# A nanobody against an XRE family transcriptional regulator

The target was an XRE family transcriptional regulator from Paenibacillaceae.

Target sequence: MAKRRFVTNIQEVRKERGMTQQEVGQGFRKPVDITMISRWERGVVRPTATNLLELARVLKINPAKLHFVEDRQDSL

Starting nanobody (VHH), numbered sequentially along the chain: QVQLVETGGGLVQPGGSLRLSCTASGFTDSFLLMTWYRQAPGKQRELVAVISSSSSLTNYTDSVRGRFTISRDNTKNMVYLQMNSLKPEDTAVYYCNVGRSGSWGQGTQVTVSS

Computed backbone of the complex, before any changes:
């Protein structure tokens, strides 16, 4: 079931950096498959804290500027 | 300094429509998620809708899906909420926000009453 659980700005940052999903995955110290990058960008799976920090490093952005907005009513 | 200004609220009959607007300024980040929240008296503020900076990703709380449409115009730093088929339970103050920012505007009151 591929229901979106949140919205994120990961894809917009990647495209601004001129990177493909494959290039992002290859930038990790332990390479990440293009399928997982796609799932993160589409909001299907939230990256772990460790993967979020690596993602920010690869995308050359402050991790605090990678945003996630969840679909739950009490997610303030 | 971040400023958020919501407009377009008002009194409308059940089944009616309103279009809310949000002007966001004071941001230097070009990848901002923009959101609408609402808060009814005595209730917690709840997410209504969210849109990514490219408008390629949107999401809605279940109670408004199919009735509300979020959109944005990045050239004007505007975010909109088109609200159709309004119900009395949609009565609330509506707020826009940027990602998970702690800054809030004054909101705009929407009242759905016969």
């Amino acid at each position: 079931m591929a229901k979106r659980r949140f919205v994120t700005n990961i894809q917009e940052v990647r495209k601004e950096r001129g990177m493909t999903q494959q290039e992002v995955g290859q930038g990790f110290r332990k390479p990440v498959d293009i399928t997982m990058i796609s799932r993160w960008e589409r909001g299907v799976v939230r990256p772990t804290a460790t993967n979020l920090l690596e993602l920010a490093r690869v995308l050359k952005i402050n991790p605090a500027k990678l945003h996630f907005v969840e679909d739950r009513q009490d997610s303030l | 300094q971040v400023q958020l200004v919501e407009t377009g609220g008002g009194l409308v009959q059940p089944g009616g429509s309103l279009r809310l607007s949000c002007t966001a300024s004071g941001f230097t980040d070009s990848f901002l998620l923009m959101t609408w929240y609402r808060q009814a008296p005595g209730k917690q503020r709840e997410l209504v809708a969210v849109i990514s900076s490219s408008s390629s990703l949107t999401n809605y709380t279940d109670s408004v899906r199919g009735r509300f449409t979020i959109s944005r115009d990045n050239t004007k730093n505007m975010v909109y909420l088109q609200m159709n088929s309004l119900k009395p339970e949609d009565t609330a103050v509506y707020y826009c926000n940027v990602g998970r920012s702690g800054s809030w505007g004054q909101g705009t009151q929407v009242t759905v009453s016969s």

All structures and binding effects described here were predicted by computation, and none should be taken as an experimental result.

## The binder's CDR1 and CDR2 loops

The first design combined T35N in CDR1 with S52Y in CDR2, and it ranked worse than the starting nanobody. One change exchanged a small hydroxyl-bearing side chain for an amide, and the other replaced a serine with a large aromatic ring. Neither nanobody could be placed reliably on the target, so no contacts explained the difference. The starting sequence remained the parent, the design against which new changes were judged.

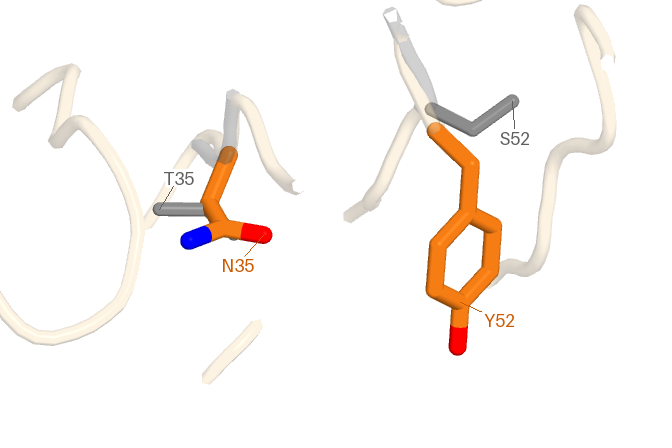
S52Y and T35N, with the old binder laid onto the new pose and no target residue near enough to draw; close-ups show old side chains in gray, new ones in orange and target residues in blue. Throughout, dashed lines are the polar contacts of just the one model drawn; a bond that most other predictions lack is treated as absent in the text.

S30T, in CDR1, left the ranking about where it was. Threonine keeps the hydroxyl of serine and adds a methyl group. The binding position was uncertain with either residue, and the parent kept Ser30.

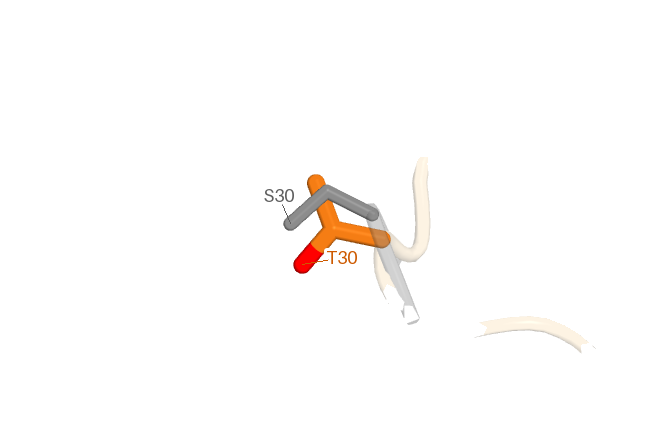
S30T, with no target residue close enough to be drawn.

With S52V, the predicted effect was negative. Valine gave this CDR2 position a branched, nonpolar side chain that could not form hydrogen bonds. There was still no dependable model of the complex to show whether that mattered, and the change was dropped.

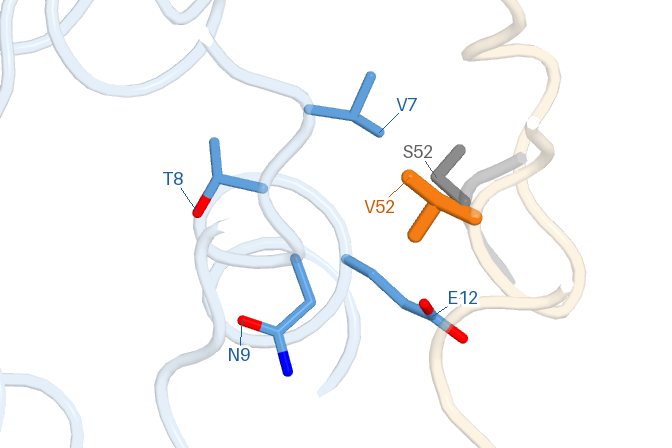
S52V, shown with target Val7, Thr8, Asn9 and Glu12.

Pairing S52F with S56G, both in CDR2, gave a poorer predicted binder. The pair removed hydroxyl groups, added an aromatic ring and probably made the loop more flexible. The placement on the target stayed unresolved, and neither change could be blamed separately. Both were discarded.

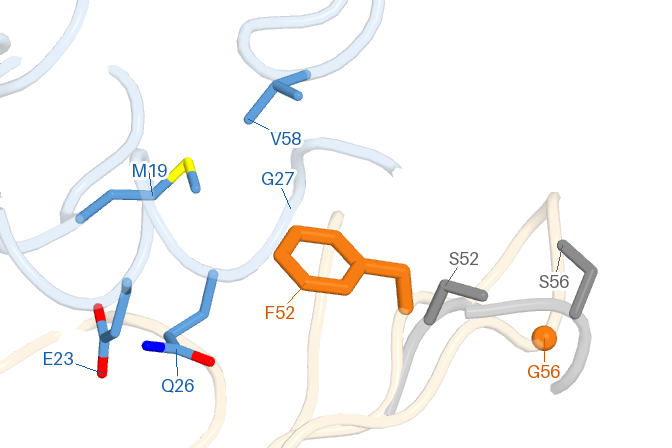
S52F and S56G, with the old binder laid onto the new pose, beside target Met19, Glu23, Gln26, Gly27 and Val58.

## CDR3 and the target's His67 and Val69

The design carrying G99F in CDR3 ranked better. The glycine parent had no reliable binding position, but this nanobody settled into a defined one, with Phe99 resting against the target's loop residue His67 and strand residue Val69. Glycine offers no side chain, whereas a phenyl ring can cover both a histidine ring and the methyl groups of valine. That added surface plausibly anchored the complex. This design became the parent.

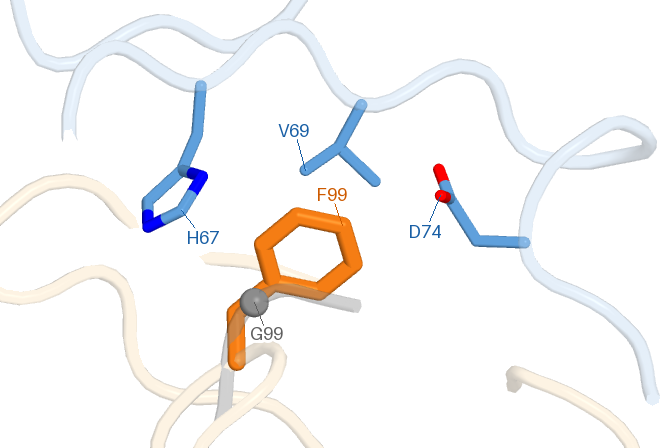
G99F, shown with target His67, Val69 and Asp74.

## Around the target's Val7, Glu12 and Val13

F31Y in CDR1, together with I51F in CDR2, had a strongly negative predicted effect. In the parent, the binder's Phe31 lay against target Glu12, Val13 and Ile61, while its Ile51 only grazed target Val7. After the changes, the nanobody could no longer be placed with confidence. A hydroxyl beside nonpolar target residues might have been costly, as might a larger ring at position 51, but the design did not separate these possibilities. Neither change was kept.

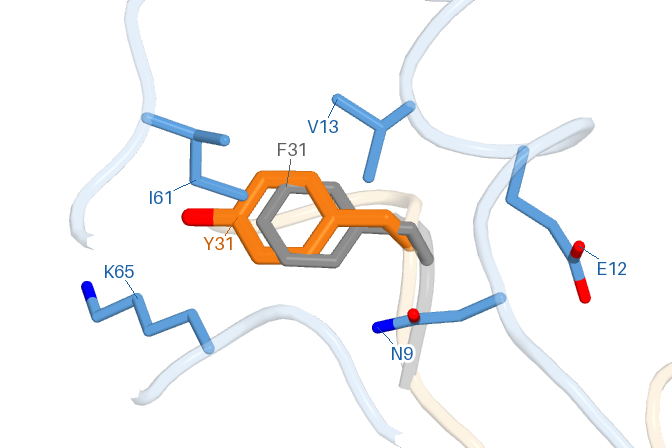
F31Y, shown with target Asn9, Glu12, Val13, Ile61 and Lys65.

The CDR2 changes S54H and L57F made a much poorer predicted binder. The binder's Ser54 had sat against target Glu12 and hydrogen-bonded to it through both backbone and side chain. Its Leu57 had nestled against target Val7, Thr8 and Arg42. With bulkier rings at both positions, the binding arrangement became uncertain. Crowding at either site was a reasonable explanation, and the parent retained its serine and leucine.

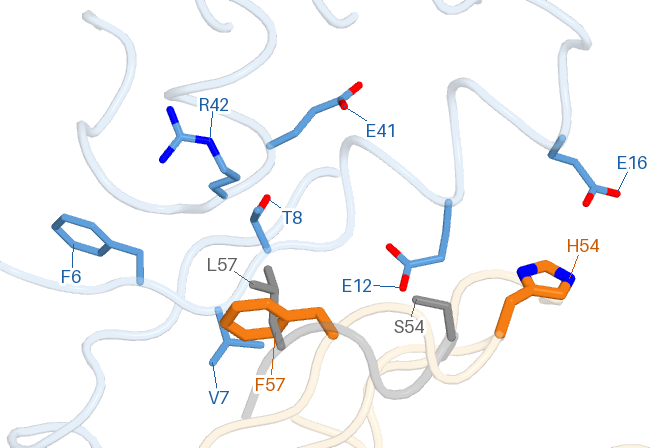
L57F and S54H, shown with target Phe6, Val7, Thr8, Glu12, Glu16, Glu41 and Arg42.

S52G ranked far worse than the parent. The binder's Ser52 had formed a hydrogen bond with target Glu12, and the glycine version had no well-defined position on the target. Removing the side chain took away a donor for the glutamate's carboxylate and may also have loosened CDR2. The change was rejected.

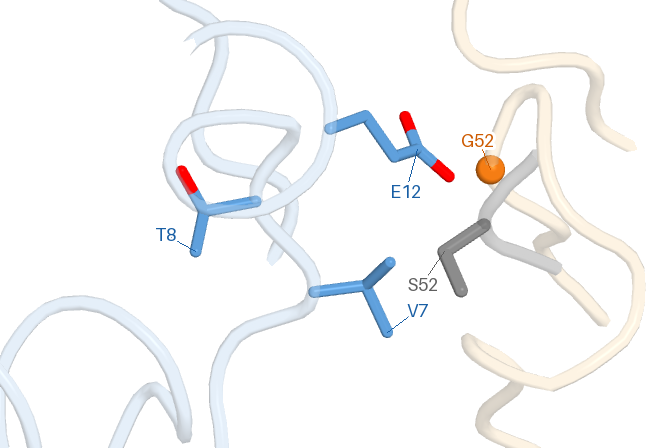
S52G, shown with target Val7, Thr8 and Glu12.

For S52N, the predicted effect was positive. Asparagine preserved the hydrogen bond to target Glu12 and also fitted against that residue, although the binder's Ser54 lost its backbone hydrogen bond to the same glutamate. The results suggested that position 52 suited a compact hydrogen-bond donor. Glycine, valine and phenylalanine lack a side-chain donor, and tyrosine holds one at the end of a bulky ring. The valine and aromatic versions were weaker evidence, since they preceded any reliable complex and the aromatics came with other changes. Asn52 was carried forward.

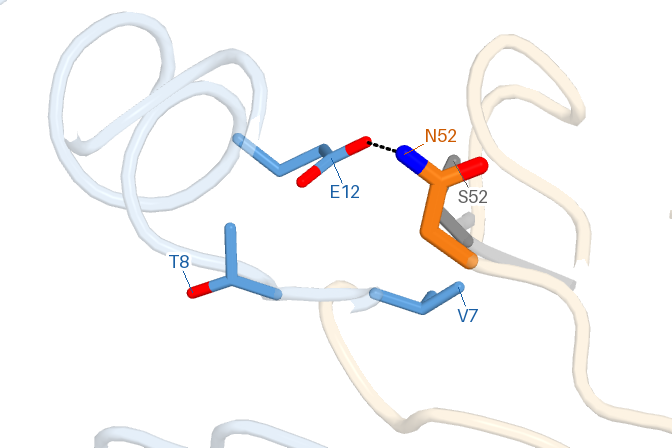
S52N, shown with target Val7, Thr8 and Glu12.

F31I in CDR1 produced a far poorer predicted binder. In this parent, the binder's Phe31 made a backbone hydrogen bond to target Asn9 and lay across Asn9, Val13, Glu16, Ile61 and Lys65. With isoleucine, no trustworthy binding position emerged. The smaller, branched side chain probably could not replace the ring's broad coverage in this setting, so Phe31 stayed.

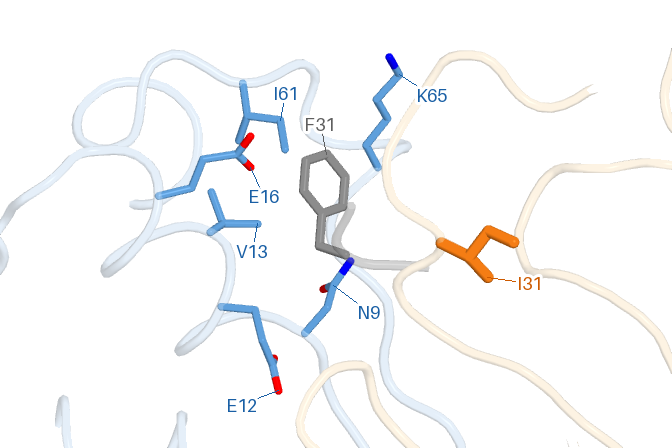
F31I, with the variant laid onto the earlier design's pose, beside target Asn9, Glu12, Val13, Glu16, Ile61 and Lys65.

## CDR2 and the target's Asp71

The design with I51V and N59G, both in CDR2, ranked better. The binder's Val51 skimmed target Val7 much as isoleucine had. Its Asn59 had pressed against target Asp71, whereas Gly59 made only faint contact with Asp71 and Val7. Next door, framework Tyr60 gained a backbone hydrogen bond to Asp71. Elsewhere, the binder's Phe31 stopped resting against target Asn9, and its Leu33 drew away from target Thr8.

Removing the side chain at position 59 may have let the binder's backbone approach the strand carrying Asp71. Neither change was tested alone, however, so the gain belonged to the pair, and both entered the parent.

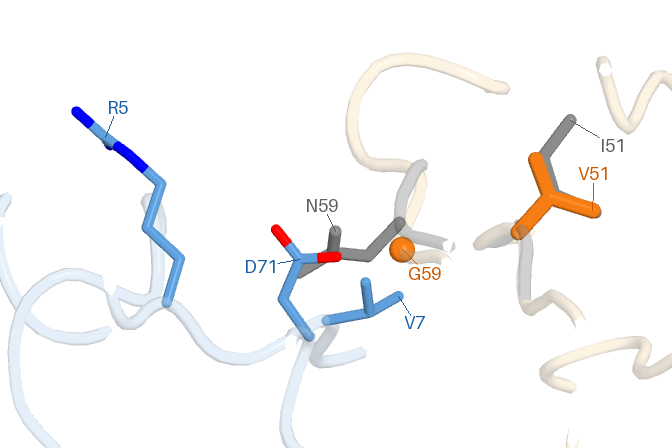
N59G and I51V, shown with target Arg5, Val7 and Asp71.

## The target helix from Gln11 to Glu16

Combining F31I in CDR1 with S53G in CDR2 gave a better predicted binder. Ile31 kept the backbone hydrogen bond to target Asn9 and the contact with Val13, and it exchanged the ring's contacts with Ile61 and Lys65 for one with Glu12. The binder's Ser53 had only brushed Glu12, but Gly53 formed a backbone hydrogen bond to it. Ser54 regained its own backbone bond to Glu12, while no longer fitting as closely against it.

There were apparent costs in CDR1. The binder's Asp29 lost a salt bridge with target Lys65 and came near the like-charged Glu16, and its Ser30 lost a hydrogen bond to Glu16. Better backbone bonding around Glu12 may have outweighed these losses. F31I had ranked far worse on its own, so its effect seemed to depend on context. Because the parent had also acquired Val51 and Gly59 since then, S53G could not take sole credit. Both changes were carried forward.

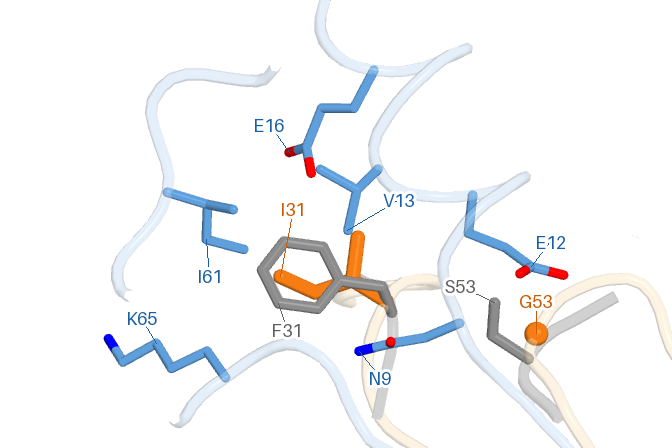
F31I and S53G, shown with target Asn9, Glu12, Val13, Glu16, Ile61 and Lys65.

S30T in CDR1 and S56T in CDR2 together had an essentially neutral predicted effect. Before and after, the binder's residue 30 made only glancing contact with target Glu12, as did its residue 56 with target Gln11. The added methyl groups apparently found little to cover, and the parent was unchanged.

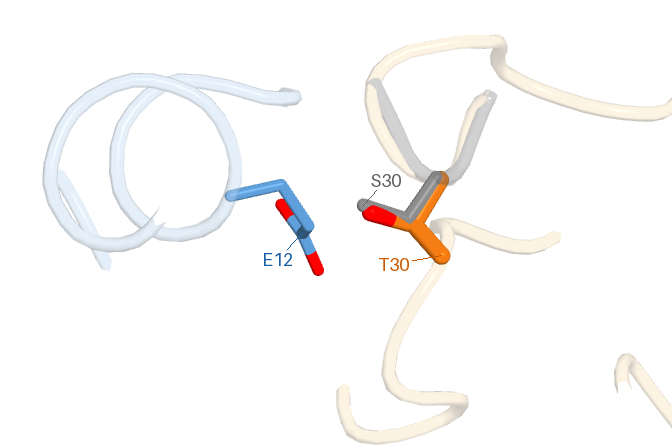
S30T, shown with target Glu12.

With G53K in CDR2, the design ranked far worse. Gly53 had hydrogen-bonded to target Glu12 through its backbone, and the lysine version could not be positioned reliably. An opposite charge might seem a natural partner for glutamate, but the long side chain probably crowded the loop or disturbed its shape. This fitted the earlier designs, which had accommodated a small serine here. Gly53 was retained.

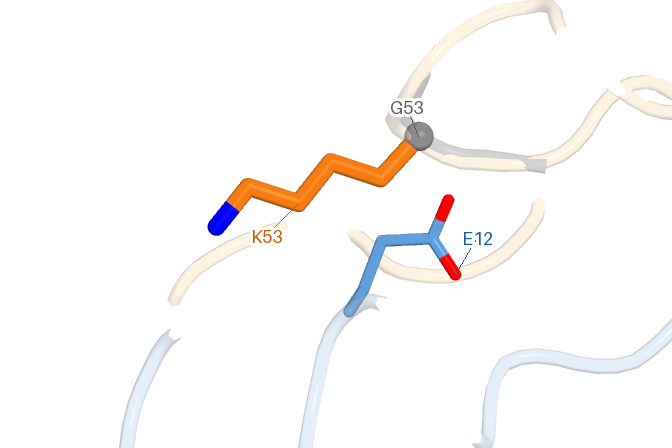
G53K, with the variant laid onto the earlier design's pose, beside target Glu12.

S56T alone ranked about level with the parent. The binder's Ser56 had just reached target Gln11, and Thr56 made no consistent contact with the target. That marginal interaction seemed to contribute little, and the change was not adopted.

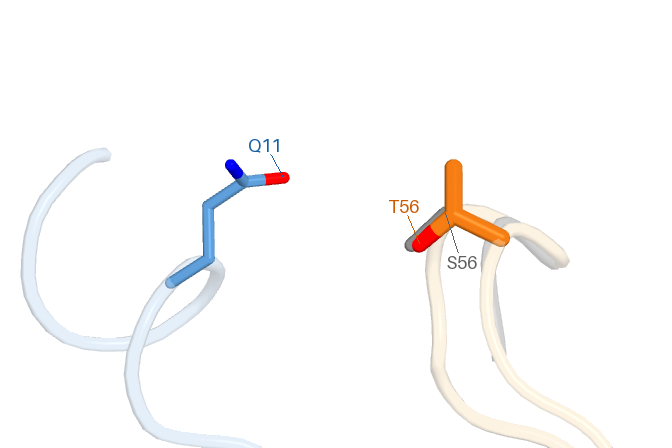
S56T, shown with target Gln11.

S30T in CDR1 with S55G in CDR2 gave neither a better nor a poorer predicted binder. The binder's residue 30 again only grazed target Glu12, and residue 55 had no lasting target contact as either serine or glycine. Both appeared peripheral to the interface, and the parent kept its serines.

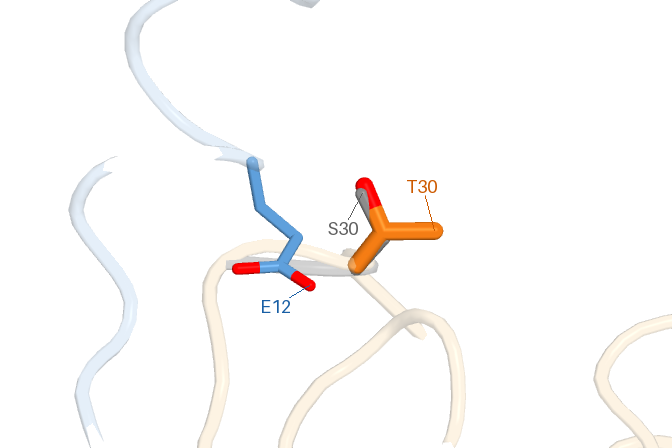
S30T, shown with target Glu12.

## The whole interface

The best design overall carried F31I, I51V, S52N, S53G, N59G and G99F. It ranked far better than the starting nanobody and had a confidently predicted interface.

Final sequence: QVQLVETGGGLVQPGGSLRLSCTASGFTDSILLMTWYRQAPGKQRELVAVVNGSSSLTGYTDSVRGRFTISRDNTKNMVYLQMNSLKPEDTAVYYCNVFRSGSWGQGTQVTVSS

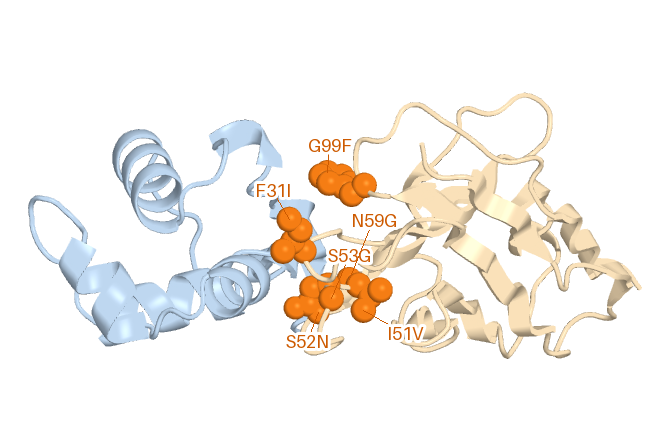
The final complex, with the target in pale blue, the binder in pale orange and side chains that differ from the start as orange spheres.

The predictions favored nonpolar side chains over the target's Val7, His67 and Val69. The binder's aromatic Phe99 covered His67 and Val69, supported by Leu33 on Val7, Asn9 and His67, Val50 on Val7 and Val69, and Leu57 on Val7 and Arg42. Binder position 31 met target Val13 with a hydrophobic side chain and Asn9 with its backbone, although the choice between phenylalanine and isoleucine depended on the surrounding changes.

At target Glu12, the predictions favored compact hydrogen-bonding partners: the side chains of binder Asn52 and Ser54, and the backbones of Gly53 and Ser54. At target Asp71, they favored an arrangement in which Gly59 lay beside a backbone hydrogen bond from Tyr60. The binder's framework Arg65 added a salt bridge to Asp71 and a hydrogen bond to the backbone of target Arg72.

The modest changes tried at binder positions 30, 55 and 56 made little predicted difference. Like charges remained close between binder Asp29 and target Glu16, and between binder Asp62 and target Asp74, but relieving them was never tested. The predictions argued most clearly against removing the donor at position 52 or placing lysine at 53. With less certainty about the individual changes, they also disfavored the aromatic pairs Tyr31 with Phe51 and His54 with Phe57.